Designing an antibody against an HTH cro/C1-type domain-containing protein

Target sequence: MKLQNRVREFRAKHRLSQGDLGKAIGSSRQTISLIERGDYAPSIVLSLKIAHIFNVPVEEIFTLVEGEEDDEE

Starting antibody Fv, numbered sequentially along each chain: VH: QVQLVQSGAEVKKPGSSVKVSCRASGGTDKWARFSWVRQAPGQGLEWMGGILPIVGLTHYAQKFQGRVTITADASTSTAYMELSSLRSEDTAVYYCARTNYGYVKIISKKDKDFDYWGQGTLVTVSS VL: AIRMTQSPSSVSASVGDRVTITCRASQSVRRYLAWYQQKPGKAPKLLIYSTSTLQSGVPSRFSGSGSGTDFTLTISSLQPEDFATYYCQQYRTPPWTFGPGTKVDIK

A model of the two together, with the target as the first chain:
């Protein structure tokens, strides 16, 4: 299972910098950057805060994607 | 207990502007959203727009885009709605509302209920 | 914007009657649907959010059902205090929109 996300898309739509979003949810610009690249899966708490900020359901932002033969040991 | 207290009724001439305030007595949570909803006499409810003060994000209904400005001052727990280029059809009661229901349920120490509305502000636009 | 319609526009009913109000969205709002009650001269009051979740303090005679585009508010046994206008509202996608309302009057 891989986590895909639309954080960058929603952030750009709302004209928020990575720093702005990070500050609002009690995180950092660097953490937002890692989330957007798919290098860091946010906690449930962080994901719900992001969904609240963007005013959309959390499942509009985050999607689990099957097809993990290359990602399995 | 949170109460939303709005500014008083106004009588305006066509072409002018009105600015209505909505103060959350007892403060409000930084996660709270404010919405403005109006109701013309004998008519239904019309959502005008809203603001999430923590990030300053606004959304406006297309009908009011370009004429409405919604702002918030977190230091006074007050939201504002300004409507410009008033017409007689803008005569209505204007409500501010704060809701905690939505995509994410947030339970605040200050805002235990999910729905608060101001008392309404009558704006009359007449020549 | 997602357009909301309601049916009927009004209904005359007696105390004790079962009243059913429907709400239709122009595209799916999934379960992000609220119901409001409004009495003359008063601000709206939230009854139901997330399609079927009763707001605190709302009597159990109120219930909501549906999903996607078709939703129903039911008052199982109408009480004198229930004569009011009822609005649905979608909150899936801004701009949030209200239905046109359904007036419940004394027969």
């Amino acid at each position: 299972m891989k986590l895909q996300n639309r954080v960058r898309e929603f952030r750009a739509k709302h004209r928020l910098s990575q720093g702005d979003l990070g500050k609002a949810i009690g995180s950092s610009r660097q953490t937002i950057s890692l989330i957007e690249r798919g290098d860091y899966a946010p906690s449930i708490v962080l994901s719900l805060k992001i969904a609240h900020i963007f005013n959309v359901p959390v499942e509009e932002i985050f999607t689990l994607v099957e097809g993990e033969e290359d990602d399995e040991e | 207990q949170v109460q939303l207290v709005q500014s008083g009724a106004e009588v305006k001439k066509p072409g002018s502007s009105v600015k209505v305030s909505c103060r959350a007595s007892g403060g409000t949570d930084k996660w709270a959203r404010f919405s403005w909803v109006r109701q013309a006499p004998g008519q239904g409810l019309e959502w005008m727009g809203g603001i999430l003060p923590i990030v300053g994000l606004t959304h406006y209904a297309q009908k009011f885009q370009g004429r409405v400005t919604i702002t918030a001052d977190a230091s006074t727990s007050t939201a504002y709605m300004e409507l410009s280029s008033l017409r007689s059809e803008d005569t209505a009661v204007y409500y501010c509302a704060r809701t905690n229901y939505g995509y994410v349920k947030i339970i605040s120490k200050k805002d235990k209920d999910f729905d608060y509305w101001g008392q309404g502000t009558l704006v009359t636009v007449s020549s | 914007a997602i357009r909301m319609t309601q049916s009927p526009s009004s209904v005359s009913a007696s105390v004790g009657d079962r009243v059913t109000i429907t709400c239709r969205a122009s595209q799916s709002v999934r379960r992000y649907l609220a119901w409001y009650q409004q009495k003359p001269g008063k601000a709206p009051k939230l009854l139901i959010y997330s399609t079927s979740t009763l707001q605190s303090g709302v009597p159990s005679r109120f219930s909501g059902s549906g999903s996607g585009t078709d939703f129903t508010l039911t008052i199982s046994s109408l009480q004198p205090e229930d004569f009011a206008t009822y609005y649905c509202q979608q909150y899936r996608t801004p701009p949030w929109t209200f239905g046109p309302g359904t007036k419940v009057d004394i027969k």

All structures and effects on binding come from computational prediction, and none are measured.

Problem. Going by the prediction, is heavy R33L a change I'd regret ordering?

Solution. Probably; predicted binding gets worse. In CDR-H1, heavy Arg33 hydrogen-bonds to the backbone of target His52 and rests against target Asn55. A leucine side chain cannot donate that bond, which may explain why this design finds no reliable placement.

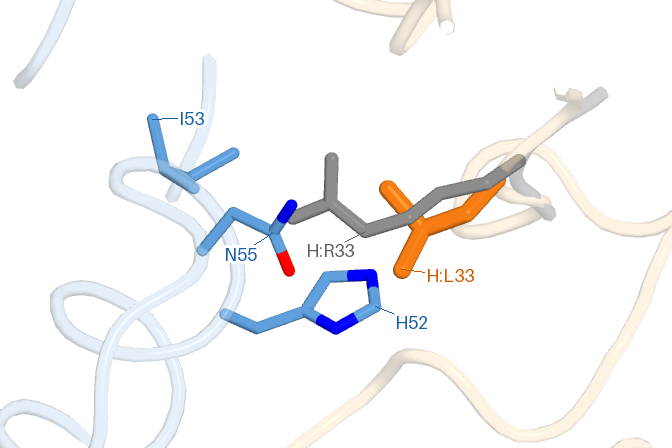
Heavy R33L near target His52, Ile53 and Asn55, with the old side chain gray, the new one orange and target residues blue. In every panel, a dashed line is a polar contact in that particular model; the text counts only contacts that most of the models share.

Problem. Is heavy L52D/light W96E likely to hurt the interaction?

Solution. Yes, it likely hurts badly. Heavy Leu52 in CDR-H2 lies against target Ile53, while light Trp96 in CDR-L3 only grazes target Asn55. The new complex cannot be modelled with confidence. Burying charge beside a hydrophobic residue is a plausible cost, but either change could be responsible.

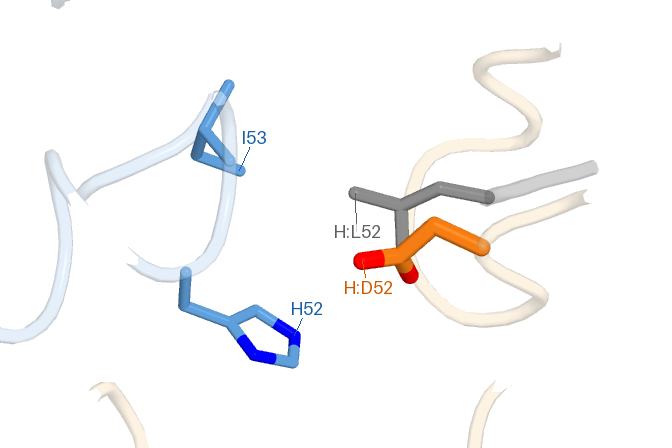
Heavy L52D near target His52 and Ile53.

Problem. Would you expect heavy L57I to loosen the antibody's hold?

Solution. No, the predicted hold tightens. In CDR-H2, heavy Leu57 touches target His14 and Leu16, and isoleucine keeps only His14. Meanwhile, heavy Arg33 gains a further hydrogen bond to target His52, so the branching of isoleucine may help indirectly. This design becomes the parent sequence.

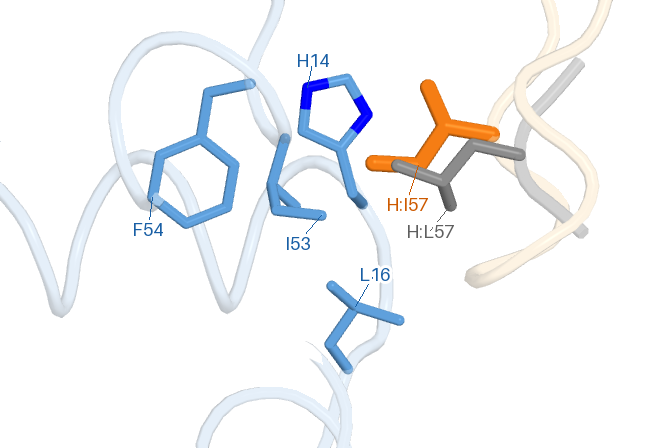
Heavy L57I near target His14, Leu16, Ile53 and Phe54.

Problem. In modelled binding, is heavy I54Y/light R30N an improvement or a regression over the parent sequence?

Solution. A regression. Heavy Ile54 in CDR-H2 sits against target Ala24, and light Arg30 in CDR-L1 forms a salt bridge with target Glu59. Neither replacement keeps a lasting contact. Heavy Ile57 reaches target Leu16, but heavy Arg33 loses its added bond. Tyrosine may be too bulky here, though its effect is not isolated.

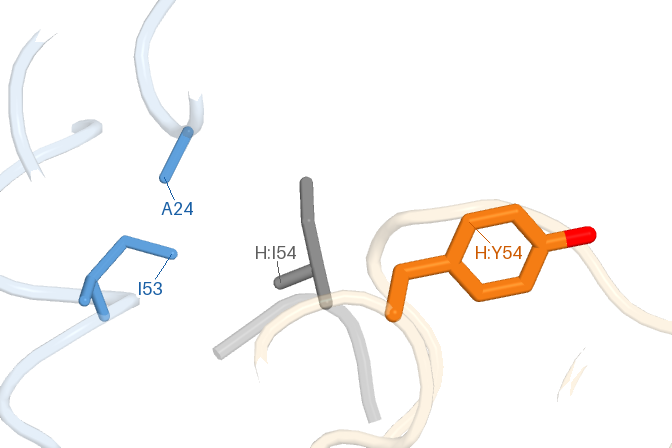
Heavy I54Y near target Ala24 and Ile53.

Problem. Is heavy R33N tolerated without loss of predicted affinity?

Solution. No, predicted affinity falls. Heavy Arg33 hydrogen-bonds to target His52 and leans on target Asn55, whereas asparagine merely brushes His52. Although polar, it seems too short to do the same job.

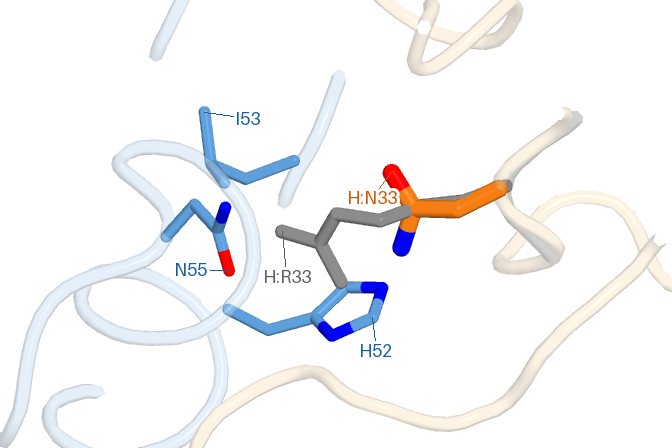
Heavy R33N near target His52, Ile53 and Asn55.

Problem. Should heavy V55A/I106V be considered a downgrade from the parent sequence?

Solution. Yes, a predicted downgrade. Heavy residue 55 in CDR-H2 still meets target Ile53, and heavy residue 106 in CDR-H3 still meets target His52, but heavy Arg33 loses its added bond to His52. Both side chains shrink, so looser packing is a reasonable inference.

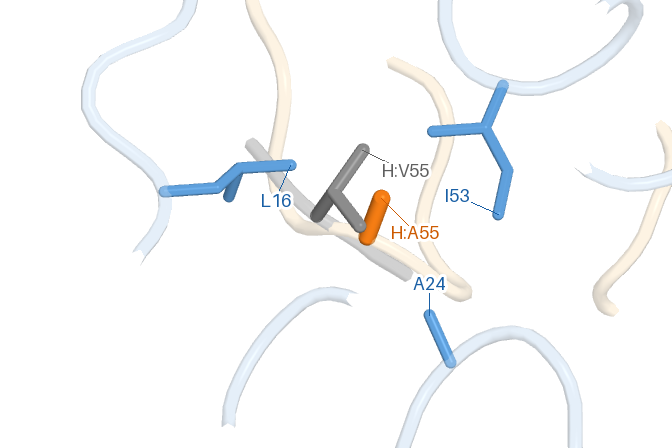
Heavy V55A near target Leu16, Ala24 and Ile53.

Problem. Would I be likely to regret ordering heavy I57L/V104F?

Solution. Very likely; predicted binding gets far worse. Heavy Ile57 touches target His14, and heavy Val104 in CDR-H3 nestles against target Leu48, Ala51 and His52. The changed antibody has no dependable docking position. Because the starting design docks with leucine at heavy 57, crowding by phenylalanine is the stronger suspect, although it is never tried alone.

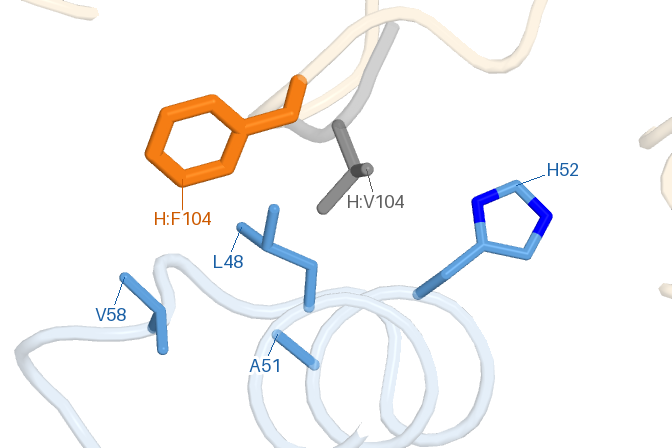
Heavy V104F near target Leu48, Ala51, His52 and Val58.

Problem. Is heavy Y103H/light R30S expected to harm the interaction?

Solution. No, it should help. In CDR-H3, heavy His103 covers the same target loop residues as tyrosine: Asn55, Val56 and Pro57. Light Ser30 gives up the salt bridge to target Glu59 and makes no stable contact. The contacts do not explain the gain, but the bridge appears dispensable. Both changes enter the parent sequence.

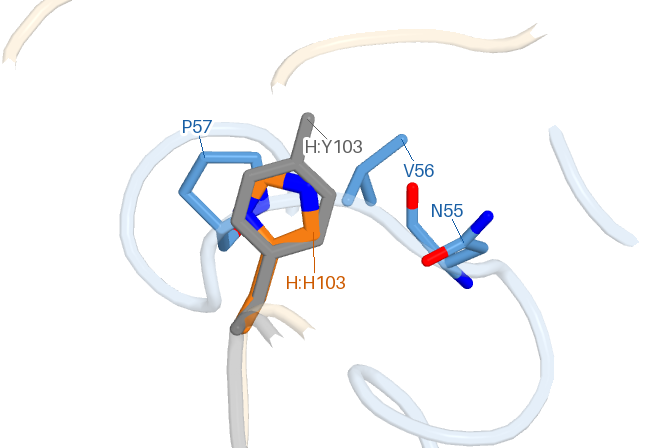
Heavy Y103H near target Asn55, Val56 and Pro57.

Problem. Would you expect heavy W31Q to weaken the antibody's grip?

Solution. Yes, the modelled grip loosens greatly. Heavy Trp31 in CDR-H1 spreads across target Lys49, His52 and Ile53, with a backbone hydrogen bond to His52. Glutamine retains that bond and adds another to His52, but loses the packing. The broad ring seems to matter much more than an extra polar contact.

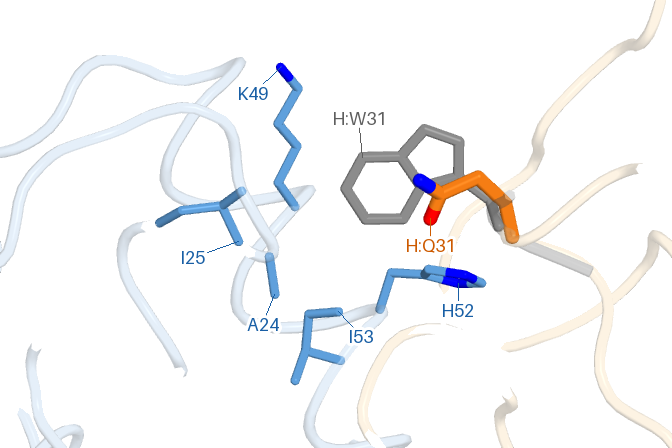
Heavy W31Q near target Ala24, Ile25, Lys49, His52 and Ile53.

Problem. For predicted binding, is heavy V55N/light Y32W a step forward or back?

Solution. A large step back. Heavy Val55 lies against target Leu16 and Ile53, and light Tyr32 in CDR-L1 against target Pro57. Afterward, the binding arrangement is uncertain. An amide may suit the hydrophobic patch poorly, or tryptophan may crowd the loop; this design cannot separate the two.

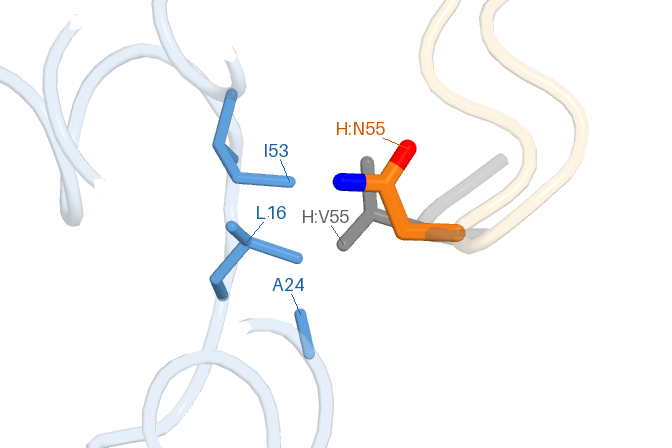
Heavy V55N near target Leu16, Ala24 and Ile53.

Problem. Does predicted affinity survive heavy L52Q/light W96E?

Solution. No, it drops sharply. Heavy residue 52 trades packing against target Ile53 for a hydrogen bond to target His52. Light Glu96 bonds to target Asn55, which tryptophan hardly reaches. Heavy Ile54 and Ile57 pick up target Ile53, and Ile57 also meets target Phe54. These gains apparently cannot replace the lost hydrophobic side chains. Both designs altering heavy Leu52 include light W96E, so the cause stays unresolved.

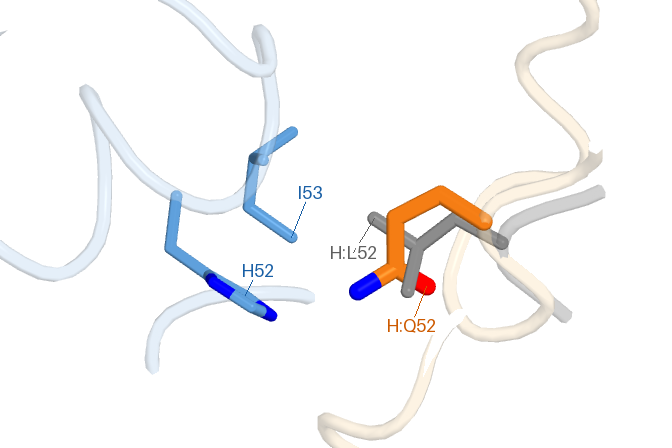
Heavy L52Q near target His52 and Ile53.

Problem. Does heavy R33K count as a downgrade in the prediction?

Solution. Yes, a downgrade. Lysine keeps arginine's bond to the target His52 backbone, rests against that residue, and bonds to target Asn55 instead of packing there. Heavy Ile57 gains target Ile53, and heavy His59 bonds to target Asn55. The contacts offer no clear reason for the loss. With leucine and asparagine also faring worse, arginine's long reach and flat, charged tip may both matter.

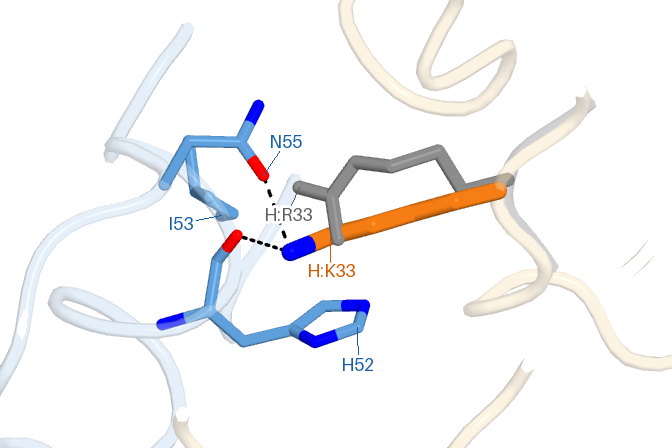
Heavy R33K near target His52, Ile53 and Asn55.

Problem. Judging by predicted binding, would I regret ordering heavy K30R?

Solution. Not really; predicted binding is about the same. Heavy Lys30 in CDR-H1 skims target Ala24, and arginine skims target Lys23 and Ala24. A conservative swap at the rim probably has little to disturb. The parent sequence stays.

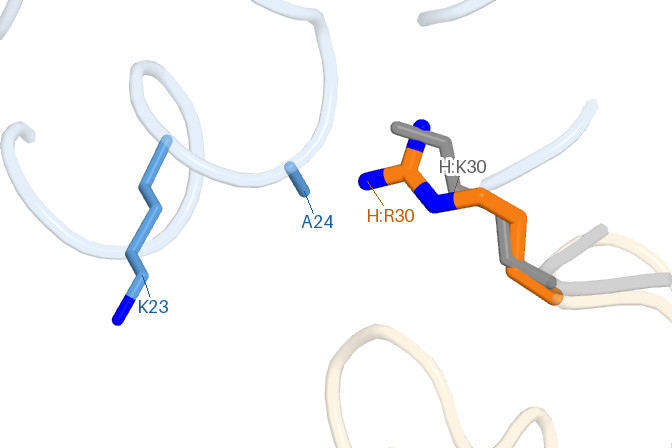
Heavy K30R near target Lys23 and Ala24.

Problem. Is heavy H103F/light P94Y likely to impair the interaction?

Solution. No, it is predicted to help. Heavy Phe103 keeps histidine's contacts with target Asn55, Val56 and Pro57. In CDR-L3, light Tyr94 touches target Asn55 as proline does and adds a hydrogen bond to it. That bond, the more hydrophobic ring at heavy 103, or both could account for the gain. Both changes join the parent sequence.

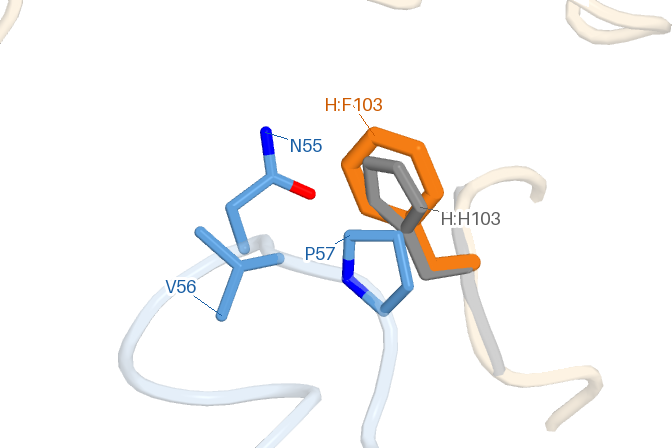
Heavy H103F near target Asn55, Val56 and Pro57.

Problem. Would you expect heavy F103V/light Y32L to loosen the hold?

Solution. No, the computed hold is essentially unchanged. Heavy Val103 preserves the packing against target Asn55, Val56 and Pro57 and adds a backbone hydrogen bond to Asn55, while light Tyr94 loses its bond there. Light Leu32 drops tyrosine's now faint contact with target Pro57. Gains and losses may cancel, and neither change is kept.

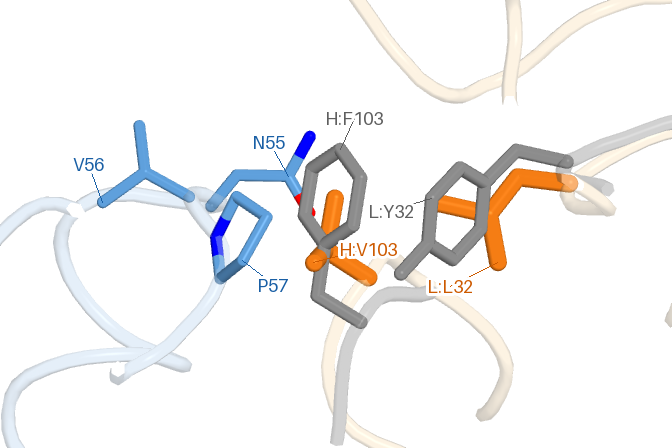
Heavy F103V/light Y32L near target Asn55, Val56 and Pro57.

The best design carries heavy L57I/Y103F and light R30S/P94Y. Its predicted binding is far better than the starting design's, with moderate confidence in the modelled interface.

Final sequence: VH: QVQLVQSGAEVKKPGSSVKVSCRASGGTDKWARFSWVRQAPGQGLEWMGGILPIVGITHYAQKFQGRVTITADASTSTAYMELSSLRSEDTAVYYCARTNYGFVKIISKKDKDFDYWGQGTLVTVSS VL: AIRMTQSPSSVSASVGDRVTITCRASQSVSRYLAWYQQKPGKAPKLLIYSTSTLQSGVPSRFSGSGSGTDFTLTISSLQPEDFATYYCQQYRTYPWTFGPGTKVDIK

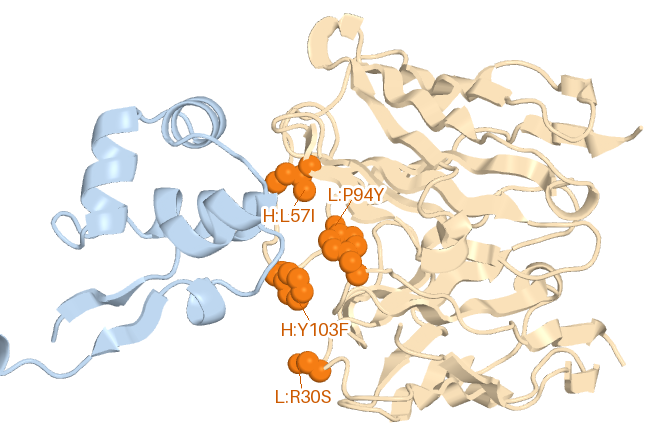
The whole final complex, with the target pale blue, the antibody pale orange and side chains that differ from the start as orange spheres.

The predictions favor a binder that covers the target helix from Leu48 to Ile53 with hydrophobic side chains and supplies hydrogen bonds to target His52 and Asn55. The clearest preferences are a broad aromatic ring at heavy 31 and arginine at heavy 33. Aliphatic side chains at heavy 52, 54, 55 and 57 suit the patch of target Ile53, Ala24, Leu16 and His14, with isoleucine preferred to leucine at 57. Compact heavy Val104 and Ile106 flank target His52.

The target loop from Asn55 to Pro57 is more permissive, accepting rings or valine at heavy 103. Phenylalanine there is favored together with light Tyr94, which bonds to target Asn55. Light Arg92 retains a salt bridge to target Glu60, though its value is untested, while the bridge to target Glu59 appears optional.

The predictions argue against replacing heavy Arg33 or trading heavy Trp31's packing for a hydrogen bond. Less certainly, because the changes come in pairs, they discourage polar residues at heavy 52 and 55, glutamate at light 96, smaller side chains at heavy 55 and 106, and added bulk at heavy 54, heavy 104 and light 32.